The target is a peptidase A2 domain-containing protein from a Dehalococcoidia bacterium, possibly a single domain of it, with the sequence: MGQFRISIEVANPADGRFTPVETLVDTGAYYTMLPSSLLESLGLTPSREMRFRVADGSAQTWGVGQALFRIDGLETYSPVAFGPDGVFLLGAVTLEELALIADTTNKRLVPAEEVPAVGVRLAGSDG

The starting design is a minibinder of 80 residues: SILRALSAQFAALGRKQYAYRWDPDLQRRFDRFQAAYRELVRFIRRNPDFRRDPEFYRLLDRVKAAADDYNRAYDRAAAQ

This is the structural model for those sequences.
């Protein structure tokens, strides 16, 4: 499994008060997903419903809203899916918006501008 | 750092847009800004030498223009 956990912060954009949460970095998930109960406790509400294709090929519908996310001092305004209790996923859209790359070998997130430019094996240059 | 500055700008406009999230004109302008921002960030992710590539500066100018457009519309809405 190339997945790993990282602590992130989430906030309601209306007050900007960040709450730490531990998430599983899952680039197979398009949107970041957090428990609906957690998001509602922060005063967030979904603004739309969206259909997501899940691993078994079926579609499921989740509420989607907007939140602020902060990871390693980088902040973004990102969609968040209102998911079931116990599901804490950091998704591809949020990582892309922060220009973060998942380093599954070292279990960390790396800012794209800090990736070595020359002489180092990058994805694609060795493969 | 360039990414820290860009992400801070995106988050700042996101805070503004959240206050007017029901306004379709502001949402359209924010969508254009977001699209420009994401294109620039994707370019940076794919091009380690981005600072030497004229395309980076073209994309950055588009982000700045879209942000300015959004902020002018936001200021008009907020003044009412």
């Amino acid at each position: 499994m190339g997945q790993f956990r990282i602590s992130i912060e989430v906030a309601n954009p209306a007050d900007g008060r960040f709450t730490p949460v531990e998430t599983l970095v899952d680039t197979g998930a398009y949107y970041t997903m957090l428990p609906s109960s957690l998001l509602e406790s922060l005063g967030l509400t979904p603004s739309r419903e969206m259909r997501f294709r899940v691993a078994d090929g079926s579609a499921q519908t989740w509420g989607v809203g907007q939140a602020l996310f902060r990871i390693d001092g980088l902040e973004t305004y990102s969609p968040v899916a209102f998911g079931p209790d116990g599901v804490f996923l950091l998704g591809a859209v949020t990582l892309e918006e922060l220009a973060l790359i998942a380093d599954t070998t070292n279990k960390r997130l790396v800012p794209a501008e800090e990736v070595p430019a020359v002489g180092v094996r990058l994805a694609g240059s060795d493969g | 750092s360039i990414l820290r500055a860009l992400s801070a700008q995106f988050a700042a406009l996101g805070r503004k847009q959240y206050a007017y999230r029901w306004d379709p004109d502001l949402q359209r302008r924010f969508d254009r800004f977001q699209a420009a921002y994401r294109e620039l960030v994707r370019f940076i992710r794919r091009n380690p030498d981005f600072r030497r590539d004229p395309e980076f500066y073209r994309l950055l100018d588009r982000v700045k223009a879209a942000a300015d457009d959004y902020n002018r519309a936001y200021d008009r809405a907020a003044a009412q």

The binder's first helix lies across the target's strands at Leu68 and Leu74 to Tyr77. Its second helix meets the target's acidic Glu96 and Glu97 and the nearby Ala99, while its N-terminus reaches target Glu113. Every structure and binding effect described here comes from computation, and however reasonable it looks, none has been measured.

## Step 1: position 3

The change p.Leu3Ser is predicted to be harmful. In the starting design, Leu3 of the first helix rests against target Ala99 and Glu113. Serine keeps the backbone hydrogen bond to Glu113, adds hydrogen bonds to that residue and the Ala99 backbone, and touches target Pro111, but binder Ser1 loses its bond to Glu113. The polar contacts apparently do not repay the loss of leucine's nonpolar surface. The starting sequence remains the working design, the best so far and the basis for the next step.

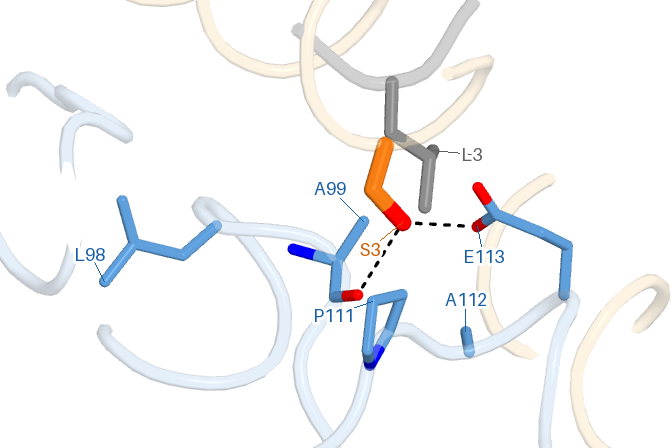
The change p.Leu3Ser, with the old side chain in gray, the new one in orange, and target residues including Ala99, Pro111 and Glu113 in blue. In every panel, a dashed line is a polar contact in that particular model; some don't hold up in repeat predictions, and the text doesn't count them.

## Step 2: positions 15 and 50

With p.Arg15Met and p.Phe50Asn together, the design is predicted to bind much more weakly. Binder Arg15, in the first helix, lies against target Leu68 and forms a salt bridge with Glu75, whereas binder Phe50, in a loop, only grazes target Glu113. Methionine cannot supply the charge, but the variant cannot be placed reliably on the target, and the two effects cannot be separated. Neither change is kept.

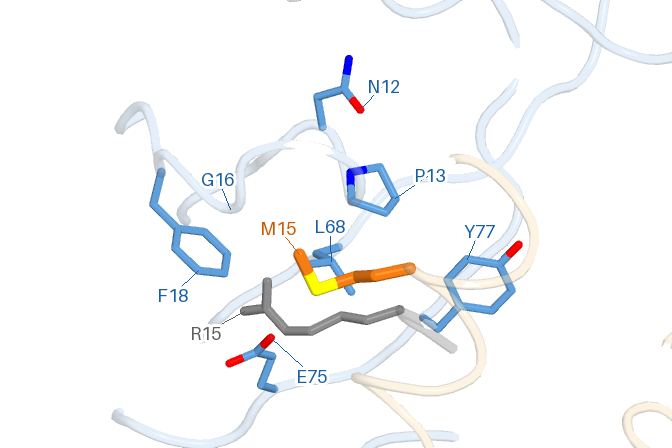
The change p.Arg15Met, overlaid on the earlier pose near target Leu68, Glu75 and Tyr77.

## Step 3: position 14

The predicted effect of p.Gly14Leu is strongly negative. Gly14, in the first helix, sits just within reach of target Tyr77. Leucine contacts target Leu68, but binder Arg15 loses its packing there and binder Tyr18 parts from target Tyr77. This suggests that the absence of a side chain lets the helix lie close to the strands. Glycine stays.

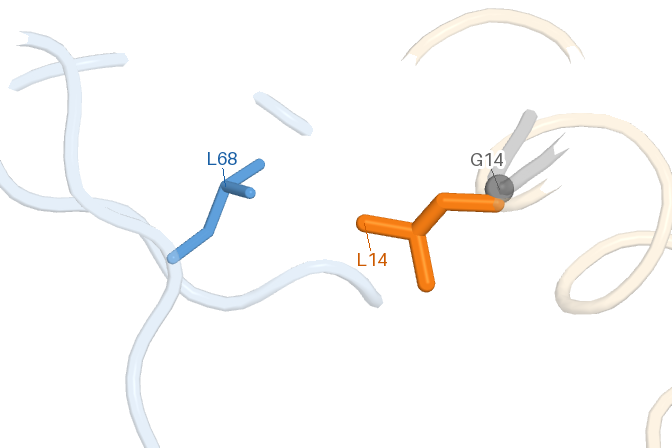
The change p.Gly14Leu beside target Leu68, with the old binder overlaid on the new pose.

## Step 4: position 30

The variant carrying p.Phe30Val is expected to be a far weaker binder and is set aside. Phe30 extends from the second helix to pack against target Tyr77. Valine is shorter and less suited to a helix, so it may fail both to reach that ring and to support the fold, although no dependable model of the complex is available to check this.

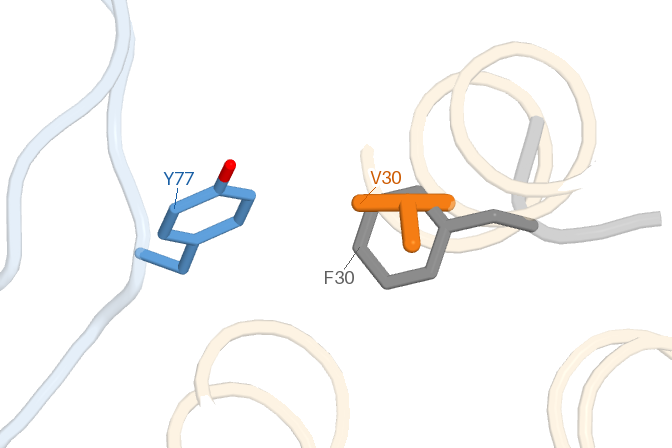
The change p.Phe30Val beside target Tyr77.

## Step 5: positions 14 and 15

Combining p.Gly14Leu with p.Arg15Phe is expected to hurt severely. The pair adds bulk where the first helix approaches target Tyr77 and removes the charge that pairs with target Glu75. The variant's placement is uncertain, and since leucine alone is already unfavorable, this step says little about phenylalanine. The working design is unchanged.

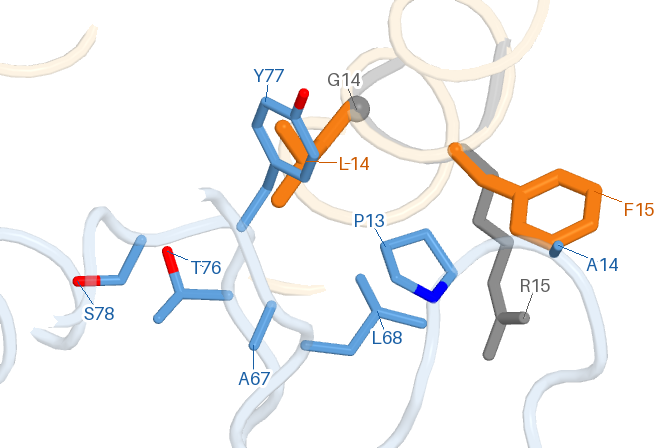
The changes p.Gly14Leu and p.Arg15Phe, overlaid on the earlier pose near target Pro13, Leu68 and Tyr77.

## Step 6: position 1

After p.Ser1Tyr, the design is predicted to bind more weakly. The N-terminal serine hydrogen bonds to target Glu113, which tyrosine merely brushes. Binder Arg45 gains a contact with target Ile101, but the ring itself seems to offer nothing in return for the lost bond. Serine is retained.

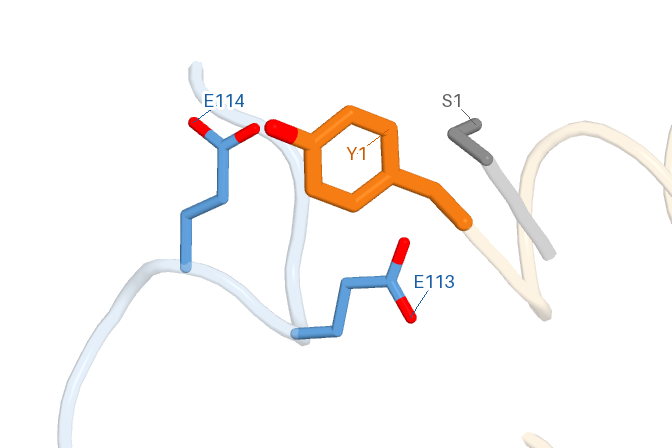
The change p.Ser1Tyr near target Glu113 and Glu114.

## Step 7: positions 10 and 45

The pair p.Phe10Ser and p.Arg45Gln has a negative predicted effect and is dropped. Phe10, in the first helix, packs against target Thr76, Tyr77 and Glu97, while serine scarcely reaches Thr76. In the second helix, glutamine keeps Arg45's contact with target Ala112 and exchanges Ala99 for Ile101. Losing the central ring is a plausible cause, though neither change is tested alone.

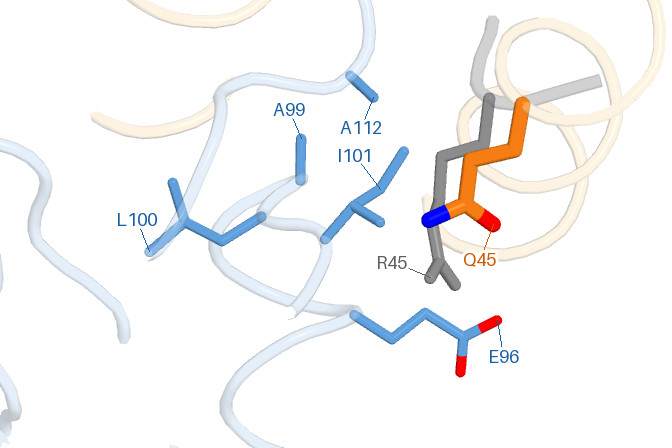
The change p.Arg45Gln near target Ala99, Ile101 and Ala112.

## Step 8: position 10

With p.Phe10Tyr, the design is predicted to bind more tightly. The ring still lies against target Thr76 and Tyr77, and the residue now hydrogen bonds to the Tyr77 backbone. Its contact with target Glu97 lapses, as does that of binder Val41 with target Ala99, while binder Arg45 gains target Glu96. Tyrosine probably suits this position because its hydroxyl can satisfy a backbone group on the strand while the ring goes on packing. Tyr10 enters the working design.

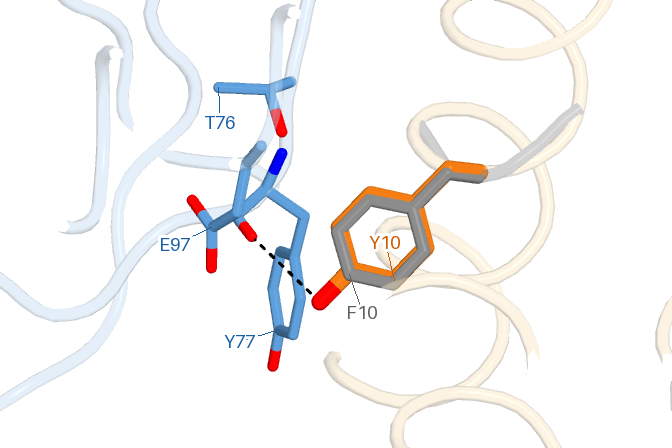
The change p.Phe10Tyr among target Thr76, Tyr77 and Glu97.

## Step 9: positions 37 and 38

Together, p.Tyr37Gln and p.Arg38Trp are predicted to be very harmful. In the working design, both second-helix residues engage target Glu97: Tyr37 packs against it and hydrogen bonds to its backbone, and Arg38 forms a salt bridge. Glutamine makes no lasting contact, and tryptophan offers packing without charge. The loss of polar contacts on this acidic helix probably contributes, and both changes are discarded.

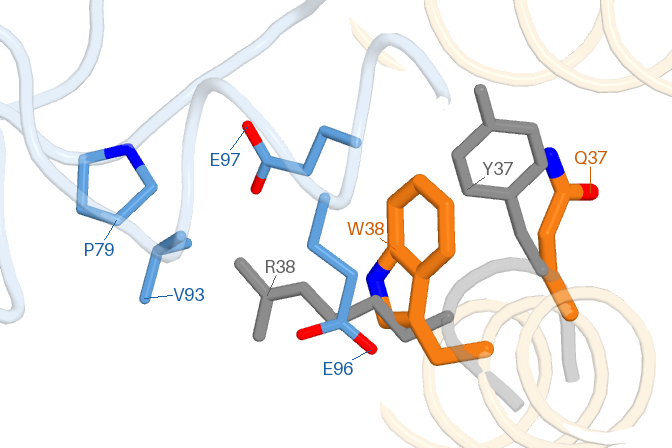
The changes p.Tyr37Gln and p.Arg38Trp near target Val93, Glu96 and Glu97.

## Step 10: position 15

On its own, p.Arg15Phe gives a design expected to be a much weaker binder. A ring might in principle cover target Leu68 as arginine's aliphatic stem does, but it cannot pair with target Glu75, and its rigid bulk may fit poorly. No trustworthy bound arrangement emerges to confirm this. Arginine stays.

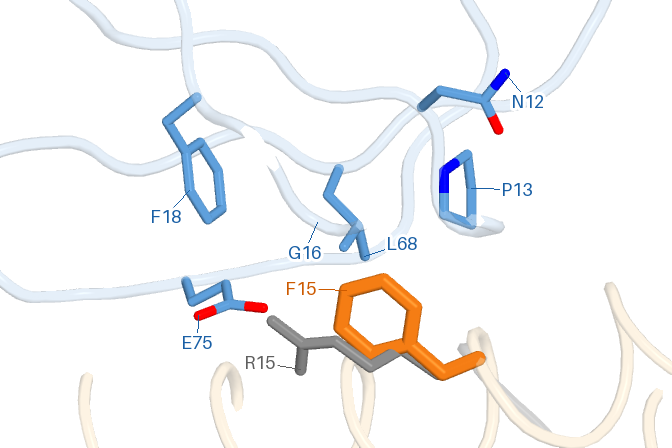
The change p.Arg15Phe, overlaid on the earlier pose near target Phe18, Leu68 and Glu75.

## Step 11: position 14

The change p.Gly14Ile is expected to hurt greatly and is not adopted. Isoleucine branches close to the backbone, where glycine only skims target Tyr77. Its contacts cannot be assigned with confidence, but the outcome agrees with that for leucine and suggests too little room for a large side chain.

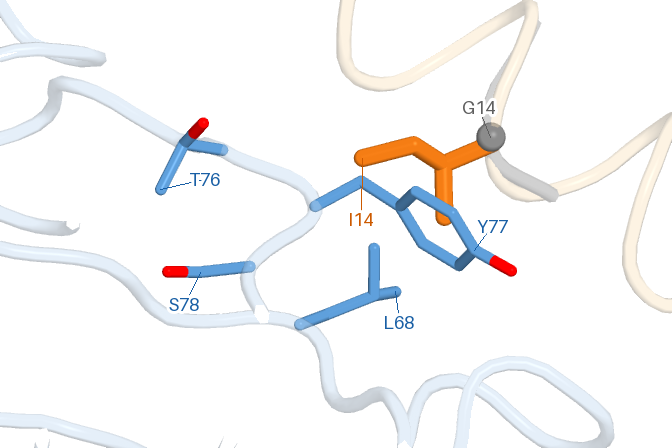
The change p.Gly14Ile, overlaid on the earlier pose near target Leu68, Thr76 and Tyr77.

## Step 12: position 41

For p.Val41Asn, the predicted effect is large and negative. Val41, in the second helix, lightly touches target Glu96, Glu97 and Ala99. Asparagine hydrogen bonds to the Glu96 backbone, while binder Ile2 loses its backbone bond to target Glu113. Taking a polar amide out of water here may cost more than the new bond returns. The change is not kept.

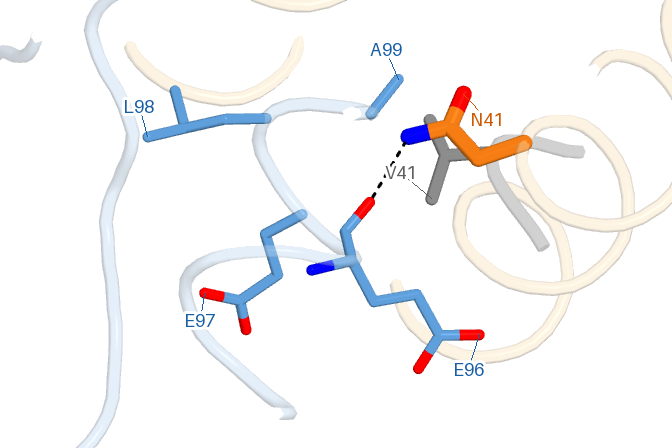
The change p.Val41Asn beside target Glu96 to Ala99.

## Step 13: positions 23 and 37

A design bearing p.Asp23Asn and p.Tyr37Asn is predicted to bind more weakly. Binder position 23 lies in a loop and has no persistent target contact in either form. At position 37, asparagine hardly reaches target Glu97, giving up tyrosine's packing and hydrogen bond, and binder Arg38 loses its salt bridge to the same residue. Position 37 is thus the likelier cause, though it is not isolated. Neither change is carried forward.

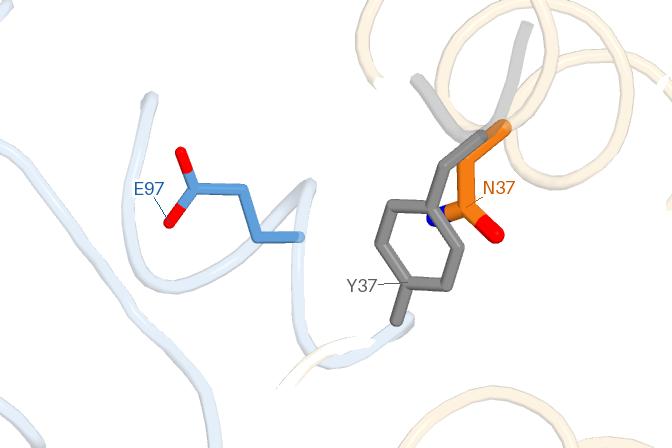
The change p.Tyr37Asn beside target Glu97.

## Step 14: positions 9 and 41

The pair p.Gln9Leu and p.Val41Met is expected to help. Methionine packs against target Glu97, Leu98 and Ala99, a surface that valine hardly reaches, and binder Tyr10 and Arg38 also gain packing against Glu97. A long, flexible, nonpolar chain seems to fill this space well. Position 9, in the first helix, makes no stable target contact before or after, but leucine could stabilize the helix, so the credit belongs to the pair. Both join the working design.

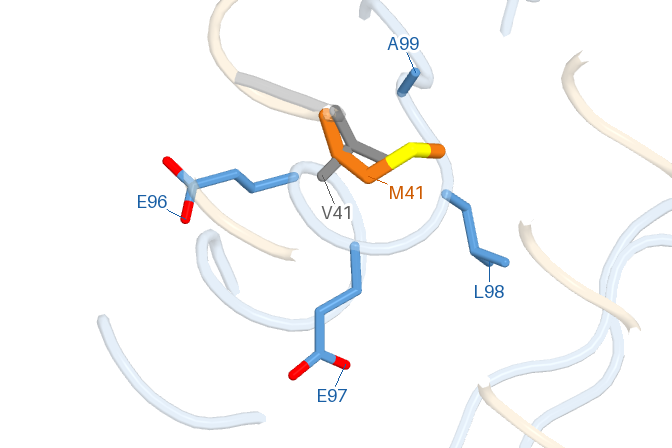
The change p.Val41Met beside target Glu96 to Ala99.

## Step 15: positions 10 and 14

Introducing p.Tyr10Phe with p.Gly14Phe is predicted to be highly harmful. Binder position 10 loses its hydrogen bond to the target's Tyr77 backbone and its contact with Glu97. Phe14 reaches target Pro13, Leu68 and Tyr77, but the binder moves, separating its Ala11 from target Glu75 and its Arg15 from Leu68, and breaking its Arg4 bond to target Gly73. The new ring appears to gain contacts at its neighbors' expense. Tyr10 and Gly14 remain.

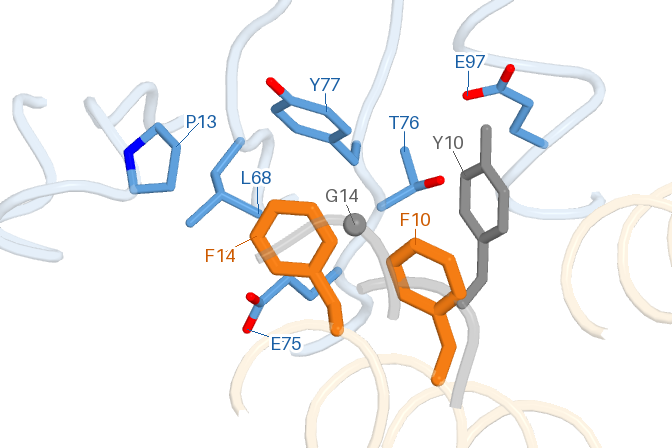
The changes p.Tyr10Phe and p.Gly14Phe among target Pro13, Leu68, Thr76 and Tyr77.

## Step 16: position 15

The p.Arg15Gly variant is expected to be a weaker binder and is set aside. Glycine gives up both the packing against target Leu68 and the salt bridge with Glu75. The penalty is milder than that of phenylalanine on an earlier working design, which suggests that losing arginine is costly and that ill-fitting bulk adds to the cost.

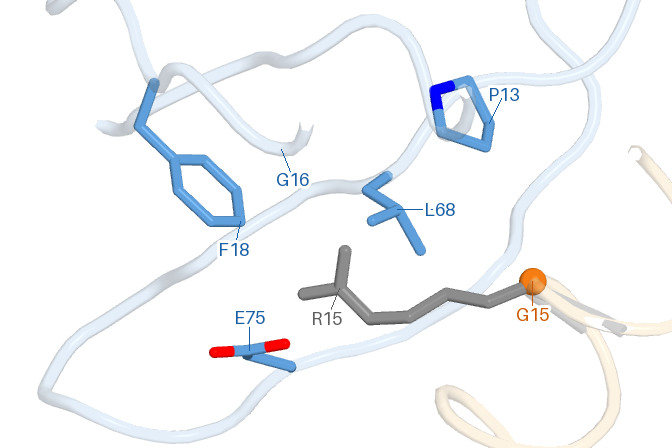
The change p.Arg15Gly near target Leu68 and Glu75.

## Step 17: positions 4 and 30

With p.Arg4Glu and p.Phe30Leu, the predicted effect is sharply negative. Glutamate, early in the first helix, still touches target Leu74 but lacks arginine's hydrogen bond to the Gly73 backbone, and it may be repelled by target Asp72. Binder Leu30 keeps contact with target Tyr77, yet binder Tyr18 loses that residue and binder Tyr10 loses target Thr76. Either change could be responsible, and neither is retained.

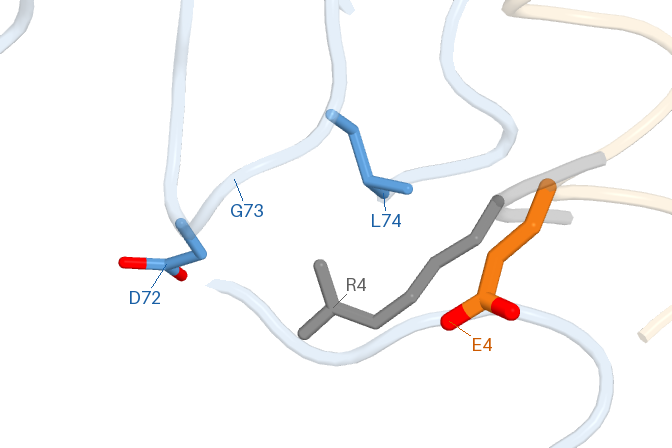
The change p.Arg4Glu near target Asp72, Gly73 and Leu74.

## Step 18: position 41

After p.Met41Lys, the design is predicted to bind far more weakly. Lysine replaces methionine's packing against target Glu97, Leu98 and Ala99 with a hydrogen bond to the Glu97 backbone. The binder shifts, and its Tyr37 and Arg42 lose packing against target Glu97 and Glu96, respectively. As with asparagine, a polar group seems unsuited to this spot, despite the acidic residues nearby. Methionine is kept.

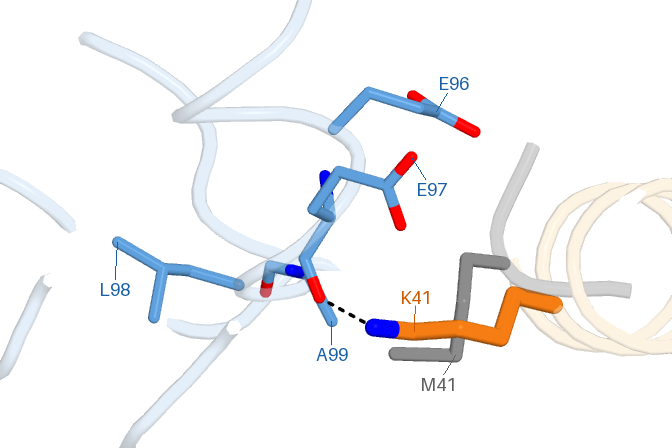
The change p.Met41Lys beside target Glu96 to Ala99.

## The resulting design

The best design overall carries p.Gln9Leu, p.Phe10Tyr and p.Val41Met, and is predicted to bind much more tightly than the starting design: SILRALSALYAALGRKQYAYRWDPDLQRRFDRFQAAYRELMRFIRRNPDFRRDPEFYRLLDRVKAAADDYNRAYDRAAAQ

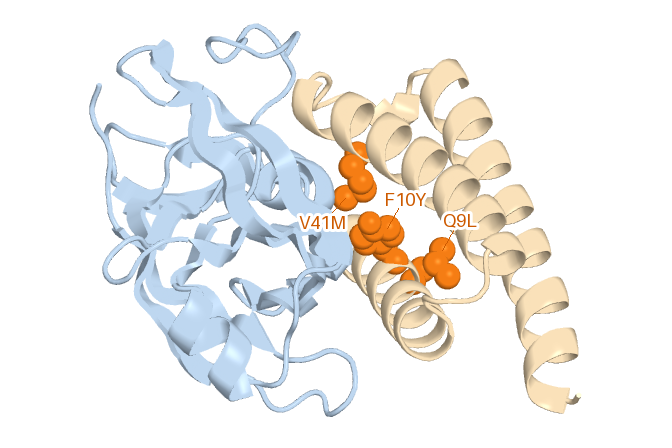
The whole final complex, with the target in pale blue, the binder in pale orange, and the side chains that differ from the start as orange spheres.

The final interface is modelled with confidence. Along the target's strands, the predictions favor tyrosine at binder position 10, combining aromatic packing with a bond to the target's Tyr77 backbone, glycine at 14 for a close approach, and arginine at 15 to span target Leu68 and Glu75. They also favor phenylalanine at binder position 30, which joins binder Tyr18 around target Tyr77.

Against the target's acidic helix, the predictions favor a nonpolar residue at binder position 41, with methionine in the best design. Binder Tyr37 and Arg38 hold target Glu97, and binder Arg4 holds the target's Gly73 backbone, although the support for these residues comes only from paired changes. Near target Glu113, the preferred binder residues are a small hydrogen-bonding serine at 1 and a nonpolar leucine at 3.

The predictions argue against bulk at binder position 14, loss of the arginine at 15, a small side chain at 30, and polar replacements at 3 or 41, even when those replacements add a hydrogen bond.